# Side-chain changes in an antibody Fv against an Enterococcus rhodanese domain-containing protein

The starting design was an antibody Fv modelled against a rhodanese domain-containing protein from Enterococcus, with CDR-H3 lying along a target loop. All structures and binding outcomes here were computed, and no experimental measurement stands behind them.

Target sequence: MFESISTPDFETLYTNKELNVIDIRETNSYLQGHLAHSISLPVTVLPNMLQKLNKAKTYHIISYSGRRSEVIASFMATKGFHAVHVIGGIKQLSKDF

Starting design: VH: EVQLLESGGGLVQPGGSLRLSCAASGFTFSDSYMSWVRQAPGKGLEWVSSIRRDSSTTYYADSVKGRFTISRDNSKNTLYLQMNSLRAEDTAVYYCARLPGLYITPNDDAGVWGQGTTVTVSS VL: QAVLTQPASLSASPGASASLTCTLRSGIDVGNYDIYWYQQKPGSPPQYLLRYHSDLDKQQGSGVPSRFSGSKDASANAGILLISGLQSEDEADYYCMIVQKNRAVFGGGTKLTVL

Here is the predicted structure of the unmutated complex.
Amino acid sequence: MFESISTPDFETLYTNKELNVIDIRETNSYLQGHLAHSISLPVTVLPNMLQKLNKAKTYHIISYSGRRSEVIASFMATKGFHAVHVIGGIKQLSKDF
Amino acid sequence: EVQLLESGGGLVQPGGSLRLSCAASGFTFSDSYMSWVRQAPGKGLEWVSSIRRDSSTTYYADSVKGRFTISRDNSKNTLYLQMNSLRAEDTAVYYCARLPGLYITPNDDAGVWGQGTTVTVSS
Amino acid sequence: QAVLTQPASLSASPGASASLTCTLRSGIDVGNYDIYWYQQKPGSPPQYLLRYHSDLDKQQGSGVPSRFSGSKDASANAGILLISGLQSEDEADYYCMIVQKNRAVFGGGTKLTVL
């Protein structure tokens, strides 16, 4: 079971804590603009990289609009990860920062 | 041409107040995360305060929290710093700066700085 | 414990290279941060030099010569500013900076002397 978080609630956590943030957009999209402290792990790469992630950590998953990150957070949960889908994605967050 | 121009510095006694202004031009000020950074004589750079583009959130260094207030007027493209209860250790050149925030892009200059305005707190 | 630590001074000869370090406090991983570098000459405001996150995610400041470059030393938990082909005008104070939780955090600065 994965969790979802609104962009206002995510902003509150992000500005007060060190979070583990995964950006699942393509590398070129990441390079054109991204949140500080995020890791670029595109959808095409992330499934093969799960072994290198730490199941004891919480991962916040960001896509462009939140649609793909919901799918990926669900997938990570089936593999035993605590994944949190960020509703609204970079589209909303880039406006706020 | 992107410019930041500070004003309002001067000589003030301990316990006094001073208000700094920073006039911005050449960029969309209302879209920018804005900051004040100070530098004491012979010392390094010290971040003082930052404000989001819509004034929804302000941030302060511990050394000034409760005494300084950052604000902005987007209709006038102006950033402000109200400094109260001034102390000798607040003596510095104060820079208005557009520094990077939490959203990072490859093509933005990672800082636009004004020329600074000098604040001297002395009895 | 300071968030960013820089050596107070460094000297190097004209034409040589200078390697300026910016060490992050234990518990803060340099791999996760964009390291910003600024040059400041006496009587002037700081000027942006470059940002380095990785070889694929970096930016040279406008008009900054390519002899200025950034890198990281993961084993030392440090960002590095390399200045090659040192010229007399490179004599200045150099500051590193990171953005941590909406705060700009500066190192103490390194005074580079070109002898």
């Amino acid at each position: 079971m994965f969790e979802s978080i609104s962009t206002p609630d995510f902003e509150t956590l992000y500005t007060n804590k060190e979070l583990n943030v995964i950006d699942i957009r393509e590398t070129n999209s990441y390079l054109q603009g991204h949140l500080a402290h995020s890791i670029s792990l595109p959808v095409t790469v992330l499934p093969n990289m799960l072994q290198k992630l730490n199941k004891a950590k919480t991962y916040h998953i960001i896509s462009y609009s939140g649609r793909r990150s919901e799918v990926i957070a669900s997938f990570m949960a089936t593999k035993g990860f605590h994944a949190v889908h960020v509703i609204g994605g970079i589209k909303q967050l880039s406006k706020d920062f | 041409e992107v410019q930041l121009l500070e004003s309002g510095g001067g000589l003030v006694q301990p316990g006094g107040s001073l208000r700094l202004s920073c006039a911005a031009s050449g960029f969309t000020f209302s879209d920018s995360y804005m900051s004040w950074v100070r530098q004491a004589p012979g010392k390094g750079l010290e971040w003082v305060s930052s404000i989001r583009r819509d004034s929804s959130t302000t941030y302060y260094a511990d050394s000034v929290k409760g005494r300084f207030t950052i604000s902005r007027d987007n209709s006038k493209n102006t950033l402000y710093l109200q400094m109260n209860s001034l102390r000798a250790e607040d003596t510095a050149v104060y820079y208005c700066a557009r520094l990077p925030g939490l959203y990072i892009t490859p093509n933005d200059d990672a800082g636009v700085w004004g020329q600074g305005t000098t604040v001297t707190v002395s009895s | 414990q300071a968030v960013l630590t820089q050596p107070a001074s460094l000297s190097a000869s004209p034409g040589a290279s200078a390697s300026l370090t910016c060490t992050l406090r234990s518990g803060i991983d340099v791999g996760n941060y964009d390291i910003y570098w600024y040059q400041q000459k006496p009587g002037s405001p700081p000027q942006y030099l470059l940002r380095y996150h990785s070889d694929l995610d970096k930016q040279q400041g406008s008009g900054v010569p390519s002899r200025f470059s950034g890198s990281k030393d993961a084993s030392a938990n440090a960002g590095i500013l390399l200045i090659s082909g040192l010229q007399s005008e490179d004599e200045a104070d150099y500051y590193c900076m990171i953005v941590q939780k909406n705060r700009a955090v500066f190192g103490g600065g390194t005074k580079l002397t070109v002898l």

Numbering is sequential along each chain. Antibody residues are marked VH or VL, and unmarked residues belong to the target.

VH Leu102 and VH Ile104 formed backbone-to-backbone hydrogen bonds with Ala36 and His34, respectively. Between them, VH Tyr103 rested against Gly33, His34, Ile90 and Ser94, while VH Pro106 met Gln32. Outside CDR-H3, VH Arg52 formed a salt bridge with Glu11, VH Arg53 hydrogen-bonded to the Lys95 backbone, and VL Tyr33 engaged Glu18 and His37.

## Valine in place of VH Leu102

With valine at this CDR-H3 position, the predicted result was weaker binding. Leucine had lain against Tyr14 and Phe97. Valine kept both contacts and the Ala36 bond and added Leu35, while CDR-L3 gained contacts with Thr15 and Glu18. The contacts did not explain the loss, although a shorter side chain branching near the backbone may have fitted less well.

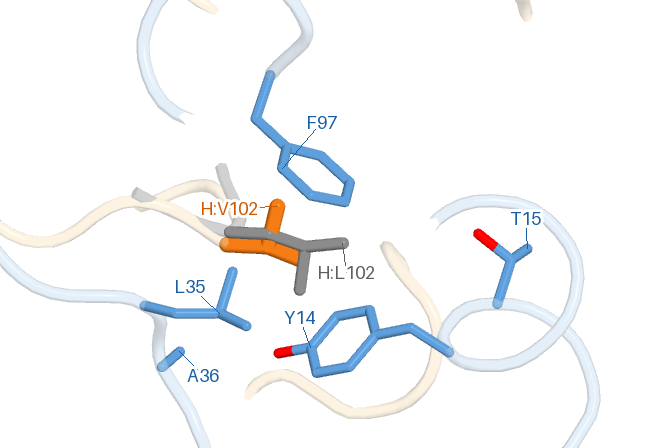
Valine (orange) in place of VH Leu102 (gray), with target residues in blue, including Tyr14, Leu35, Ala36 and Phe97. Throughout, dashed lines are the polar contacts of just the one model drawn; the description keeps to bonds found in a majority of the models.

## Tyrosine in place of VH Arg52

The computed effect of tyrosine at this CDR-H2 position was negligible, and the starting design remained the incumbent. The Glu11 salt bridge gave way to packing against Asp96 and Phe97, suggesting that the ring's broad surface offset the lost charge pair.

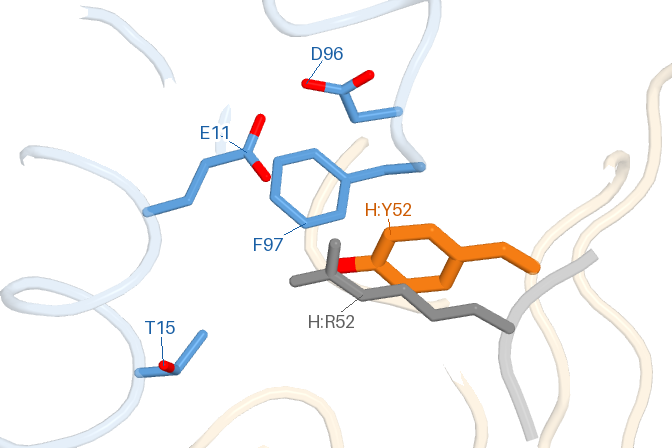
Tyrosine in place of VH Arg52, with Glu11, Thr15, Asp96 and Phe97.

## Serine in place of VH Pro106

For serine here in CDR-H3, the prediction was worse binding. Proline had rested on Gln32, whereas serine only grazed Leu31 and Gln32. Serine also permits a more flexible backbone, but the contacts alone did not establish the cause.

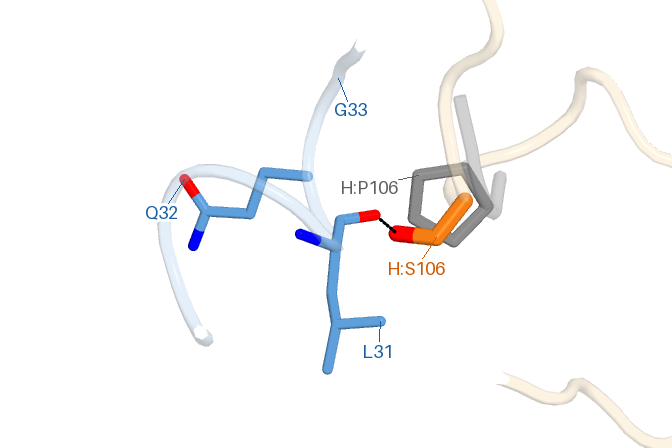
Serine in place of VH Pro106, with Leu31, Gln32 and Gly33.

## Threonine in place of VH Ile104

The threonine variant's predicted engagement fell sharply. Isoleucine had covered His34 and Ala36 while bonding to the His34 backbone, but the variant could not be placed reliably on the target. A smaller, more polar side chain may have given that backbone pairing too little support.

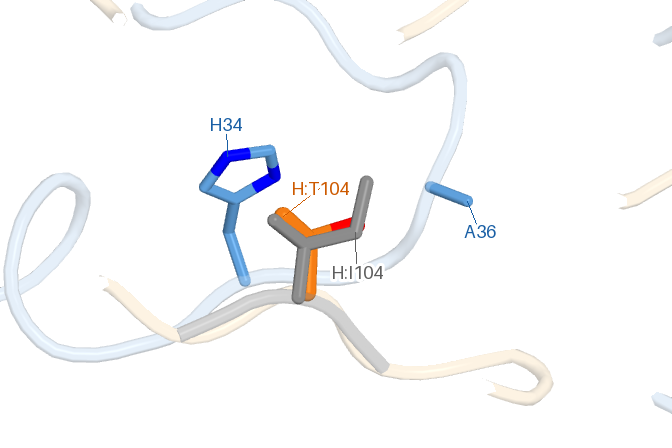
Threonine in place of VH Ile104, with His34 and Ala36.

## Methionine in place of VH Leu102, and asparagine in place of VH Ile104 and VL Tyr33

When the binder took on these three changes, the result was far weaker predicted binding. The original residues had touched Tyr14, Glu18, His34, Ala36, His37 and Phe97, and no dependable arrangement emerged without them. No single change could be blamed, although a polar residue at VH position 104 echoed the threonine variant.

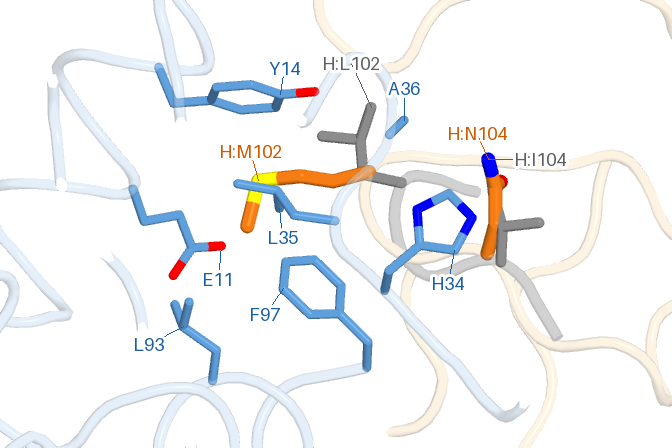
Methionine in place of VH Leu102 and asparagine in place of VH Ile104, with Tyr14, His34, Ala36 and Phe97 among the residues drawn.

## Glutamine in place of VH Thr105

The predicted difference in binding for glutamine was minimal, and the change was not kept. Both side chains only skimmed Gln32 and Gly33, so this CDR-H3 position appeared to contribute little directly.

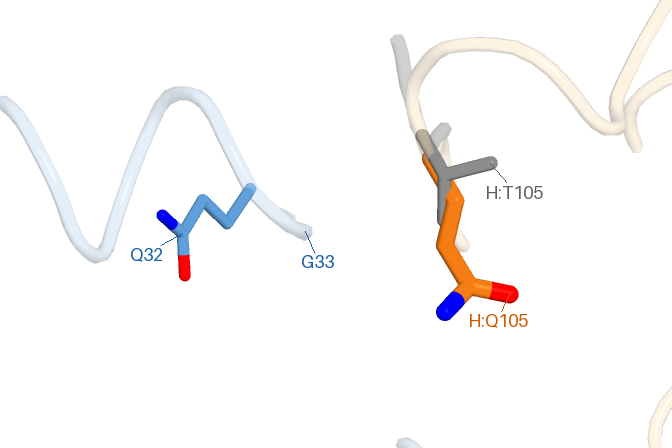
Glutamine in place of VH Thr105, with Gln32 and Gly33.

## Serine in place of VL Tyr33

For serine in CDR-L1, the expectation was similar binding, and the incumbent stayed. Tyrosine's hydrogen bond to Glu18 disappeared, and contact with His37 became marginal. VL Gln100 picked up a hydrogen bond to Glu18, which may have compensated.

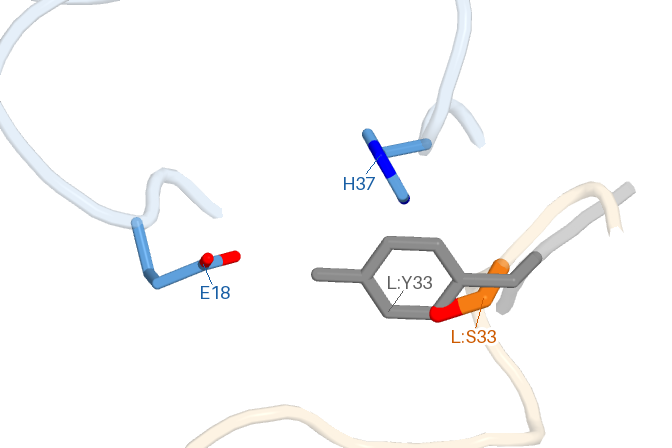
Serine in place of VL Tyr33, with Glu18 and His37.

## Isoleucine in place of VH Leu102

The isoleucine variant's modelled hold on the target weakened. Like valine, it preserved the Tyr14, Phe97 and Ala36 interactions and added Leu35. Because isoleucine matches leucine in size and is similarly nonpolar, shape was the more plausible cause.

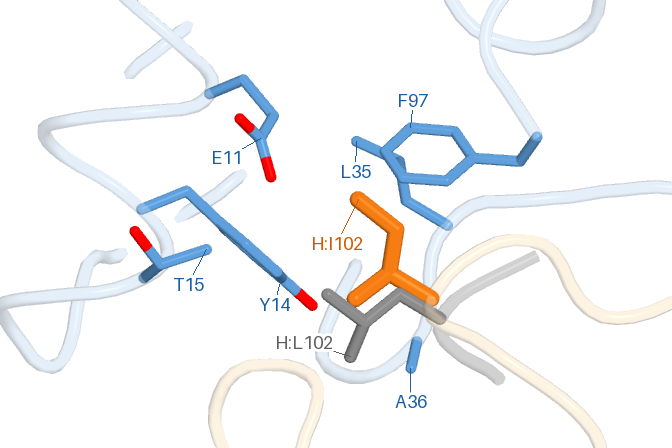
Isoleucine in place of VH Leu102, with residues including Tyr14, Leu35, Ala36 and Phe97.

## Leucine in place of VL Asp57

With leucine in CDR-L2, predicted binding stayed about the same, and the change was not retained. Aspartate had scarcely reached Tyr30, Leu31 and His34, whereas leucine packed against them, and CDR-L1 also gained contacts. The added contact thus brought no evident benefit.

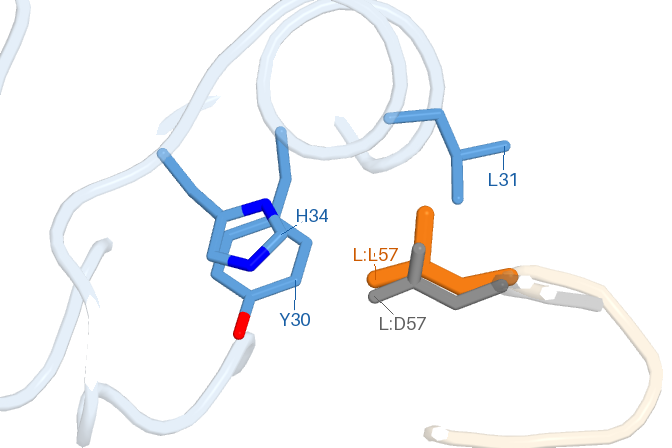
Leucine in place of VL Asp57, with Tyr30, Leu31 and His34.

## Histidine in place of VH Leu102

The computed effect of histidine was a decrease in binding. It kept leucine's contacts with Tyr14, Phe97 and Ala36, leaving no obvious missing interaction. Together with valine and isoleucine, it suggested that this aromatic patch preferred leucine's particular nonpolar shape.

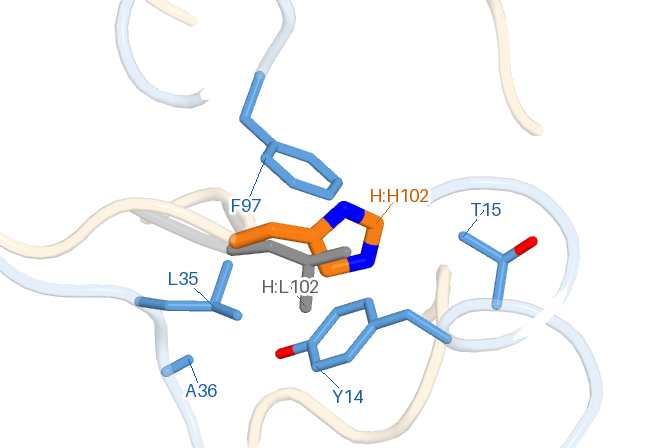
Histidine in place of VH Leu102, with residues including Tyr14, Ala36 and Phe97.

## Serine in place of VH Gly101, and arginine in place of VL Asn32 and VL Lys101

The prediction for this combination was better binding, and it became the incumbent. VL Asn32 had only brushed His37, whereas arginine, long and rich in hydrogen-bond donors, bonded to Asn20 and the Leu19 backbone. VL Arg101 settled against Thr15 and Asn16, which lysine had hardly reached. VH Ser101 grazed Phe97, where glycine had made no consistent contact. The new bonds offered a plausible explanation, but no change was tested alone.

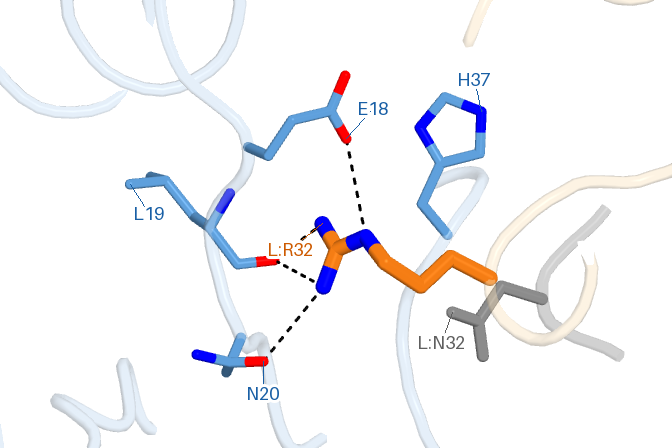
Arginine in place of VL Asn32, with Glu18, Leu19, Asn20 and His37.

## Asparagine in place of VH Tyr103

The asparagine variant's predicted engagement dropped far below the new incumbent's. Tyrosine had spanned Gly33, His34, Ile90, Ser94 and Phe97, and the variant had no reliable placement. A small amide probably could not bridge those two stretches of the target as the ring had.

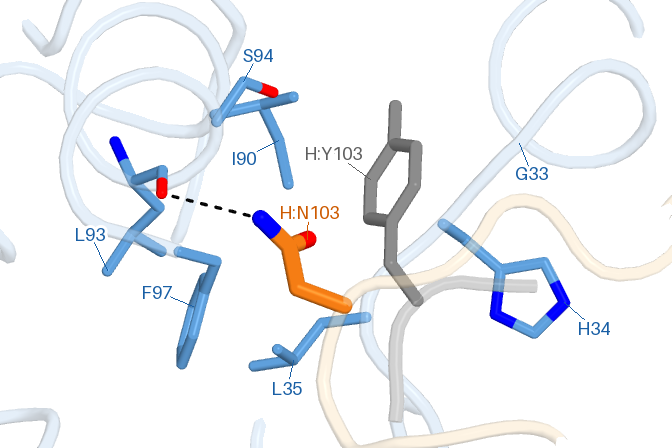
Asparagine in place of VH Tyr103, with residues including Gly33, His34, Ile90, Ser94 and Phe97.

## Glutamine in place of VH Pro106

Taking on glutamine left predicted binding about level, and proline was retained. Like serine earlier, glutamine traded packing on Gln32 for glancing contact with Leu31 and Gln32. Losing that packing therefore did not by itself explain serine's decline, although the two variants came from different incumbents.

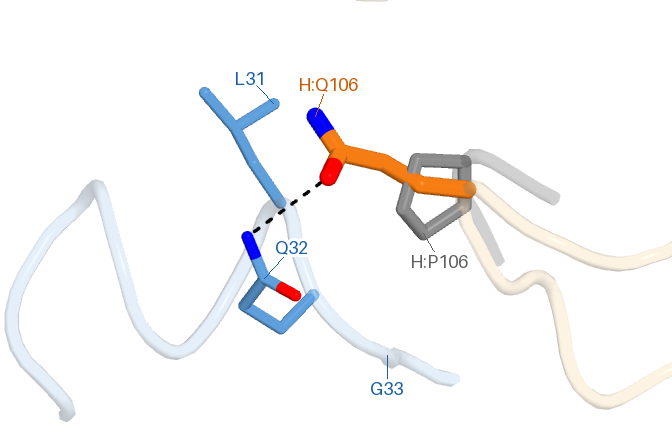
Glutamine in place of VH Pro106, with Leu31, Gln32 and Gly33.

## Tryptophan in place of VH Tyr103

The computed effect of tryptophan was an increase in binding, and the change was carried forward. It kept Gly33, His34 and Ile90 and exchanged Ser94 and Phe97 for Leu35 and Lys95. The larger ring may have filled this partly nonpolar site more fully. VH Arg53 also gained packing and a backbone hydrogen bond with Asp96, although VH Asp54 now brought a like charge near that residue.

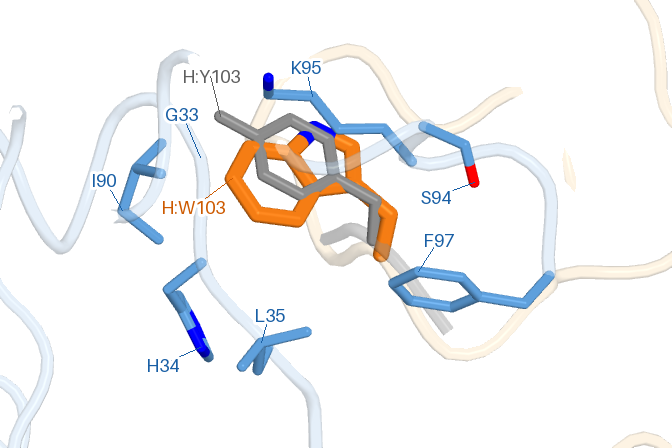
Tryptophan in place of VH Tyr103, with residues including Gly33, His34, Leu35, Ile90 and Lys95.

## Serine in place of VH Arg52

For serine, the prediction was much worse binding. In the incumbent, arginine had hydrogen-bonded to the Asp96 backbone and lain against Asp96 and Phe97. Serine kept only the Asp96 packing. VH Leu102 also lost its packing against Ala36, and VL Arg32 lost a bond to the His37 backbone. Since tyrosine had been tolerated earlier, reach and bulk seemed more important here than charge.

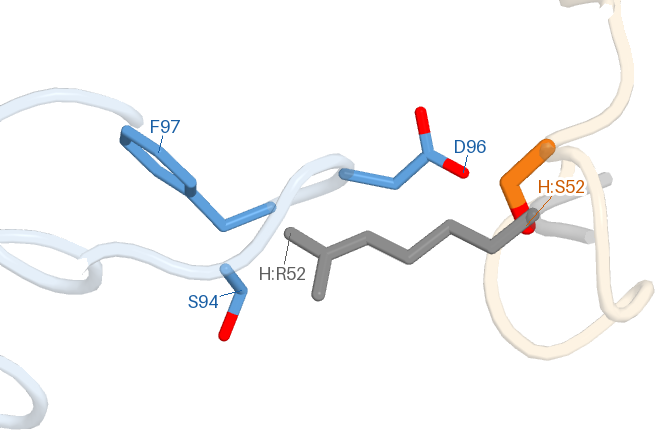
Serine in place of VH Arg52, with Ser94, Asp96 and Phe97.

## Tyrosine in place of VL Arg101

The tyrosine variant's predicted engagement strengthened, and it became the incumbent. At this CDR-L3 position, arginine had by then packed against Asn16 alone, whereas tyrosine covered Thr15, Asn16 and Lys17. Its flat ring may have better matched the surface where the target's helix turned into a loop.

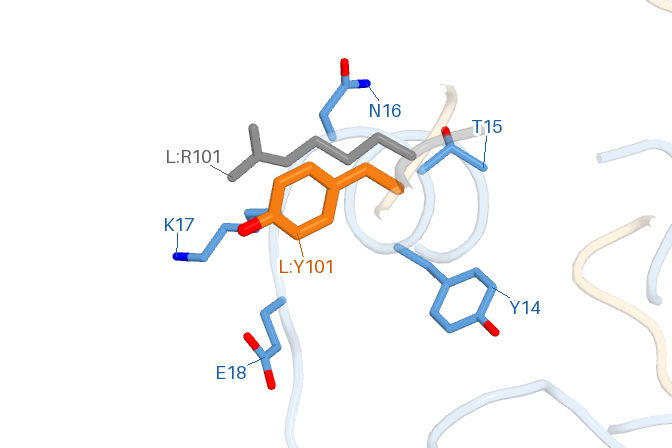
Tyrosine in place of VL Arg101, with Tyr14, Thr15, Asn16, Lys17 and Glu18.

## The final design and what the predictions favored

The best design carried VH Ser101, VH Trp103, VL Arg32 and VL Tyr101. It was predicted to bind far better than the start, and its interface was modelled with confidence.

Final design: VH: EVQLLESGGGLVQPGGSLRLSCAASGFTFSDSYMSWVRQAPGKGLEWVSSIRRDSSTTYYADSVKGRFTISRDNSKNTLYLQMNSLRAEDTAVYYCARLPSLWITPNDDAGVWGQGTTVTVSS VL: QAVLTQPASLSASPGASASLTCTLRSGIDVGRYDIYWYQQKPGSPPQYLLRYHSDLDKQQGSGVPSRFSGSKDASANAGILLISGLQSEDEADYYCMIVQYNRAVFGGGTKLTVL

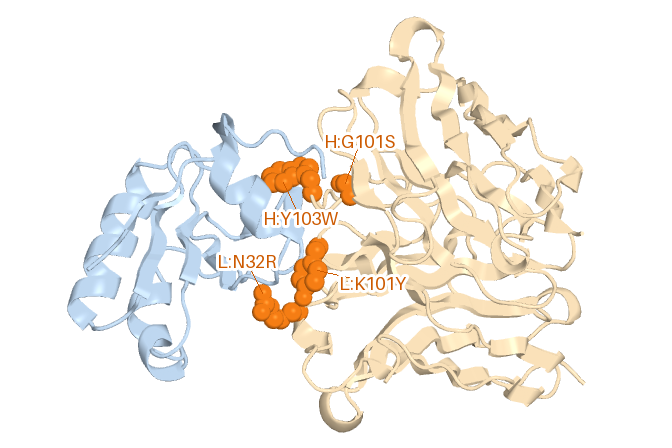
The final complex, with the target in pale blue, the binder in pale orange and side chains differing from the start as orange spheres.

The predictions favored a CDR-H3 that paired its backbone with His34 and Ala36 and presented leucine at VH 102, a large aromatic ring, preferably tryptophan, at VH 103, and nonpolar isoleucine at VH 104. Around that core, they favored a long or bulky side chain at VH 52, near Asp96 and Phe97, and tyrosine at VL 101, across Thr15 to Lys17. Arginine at VL 32 supplied hydrogen bonds to Leu19, Asn20 and His37, although its contribution, like that of VH Ser101, was never isolated.

The changes to avoid were small polar residues at VH 52, 103 and 104, serine at VH 106, and even close relatives of leucine at VH 102. VH 105, VL 33 and VL 57 tolerated the single changes tried, and extra contacts alone did not ensure better predicted binding.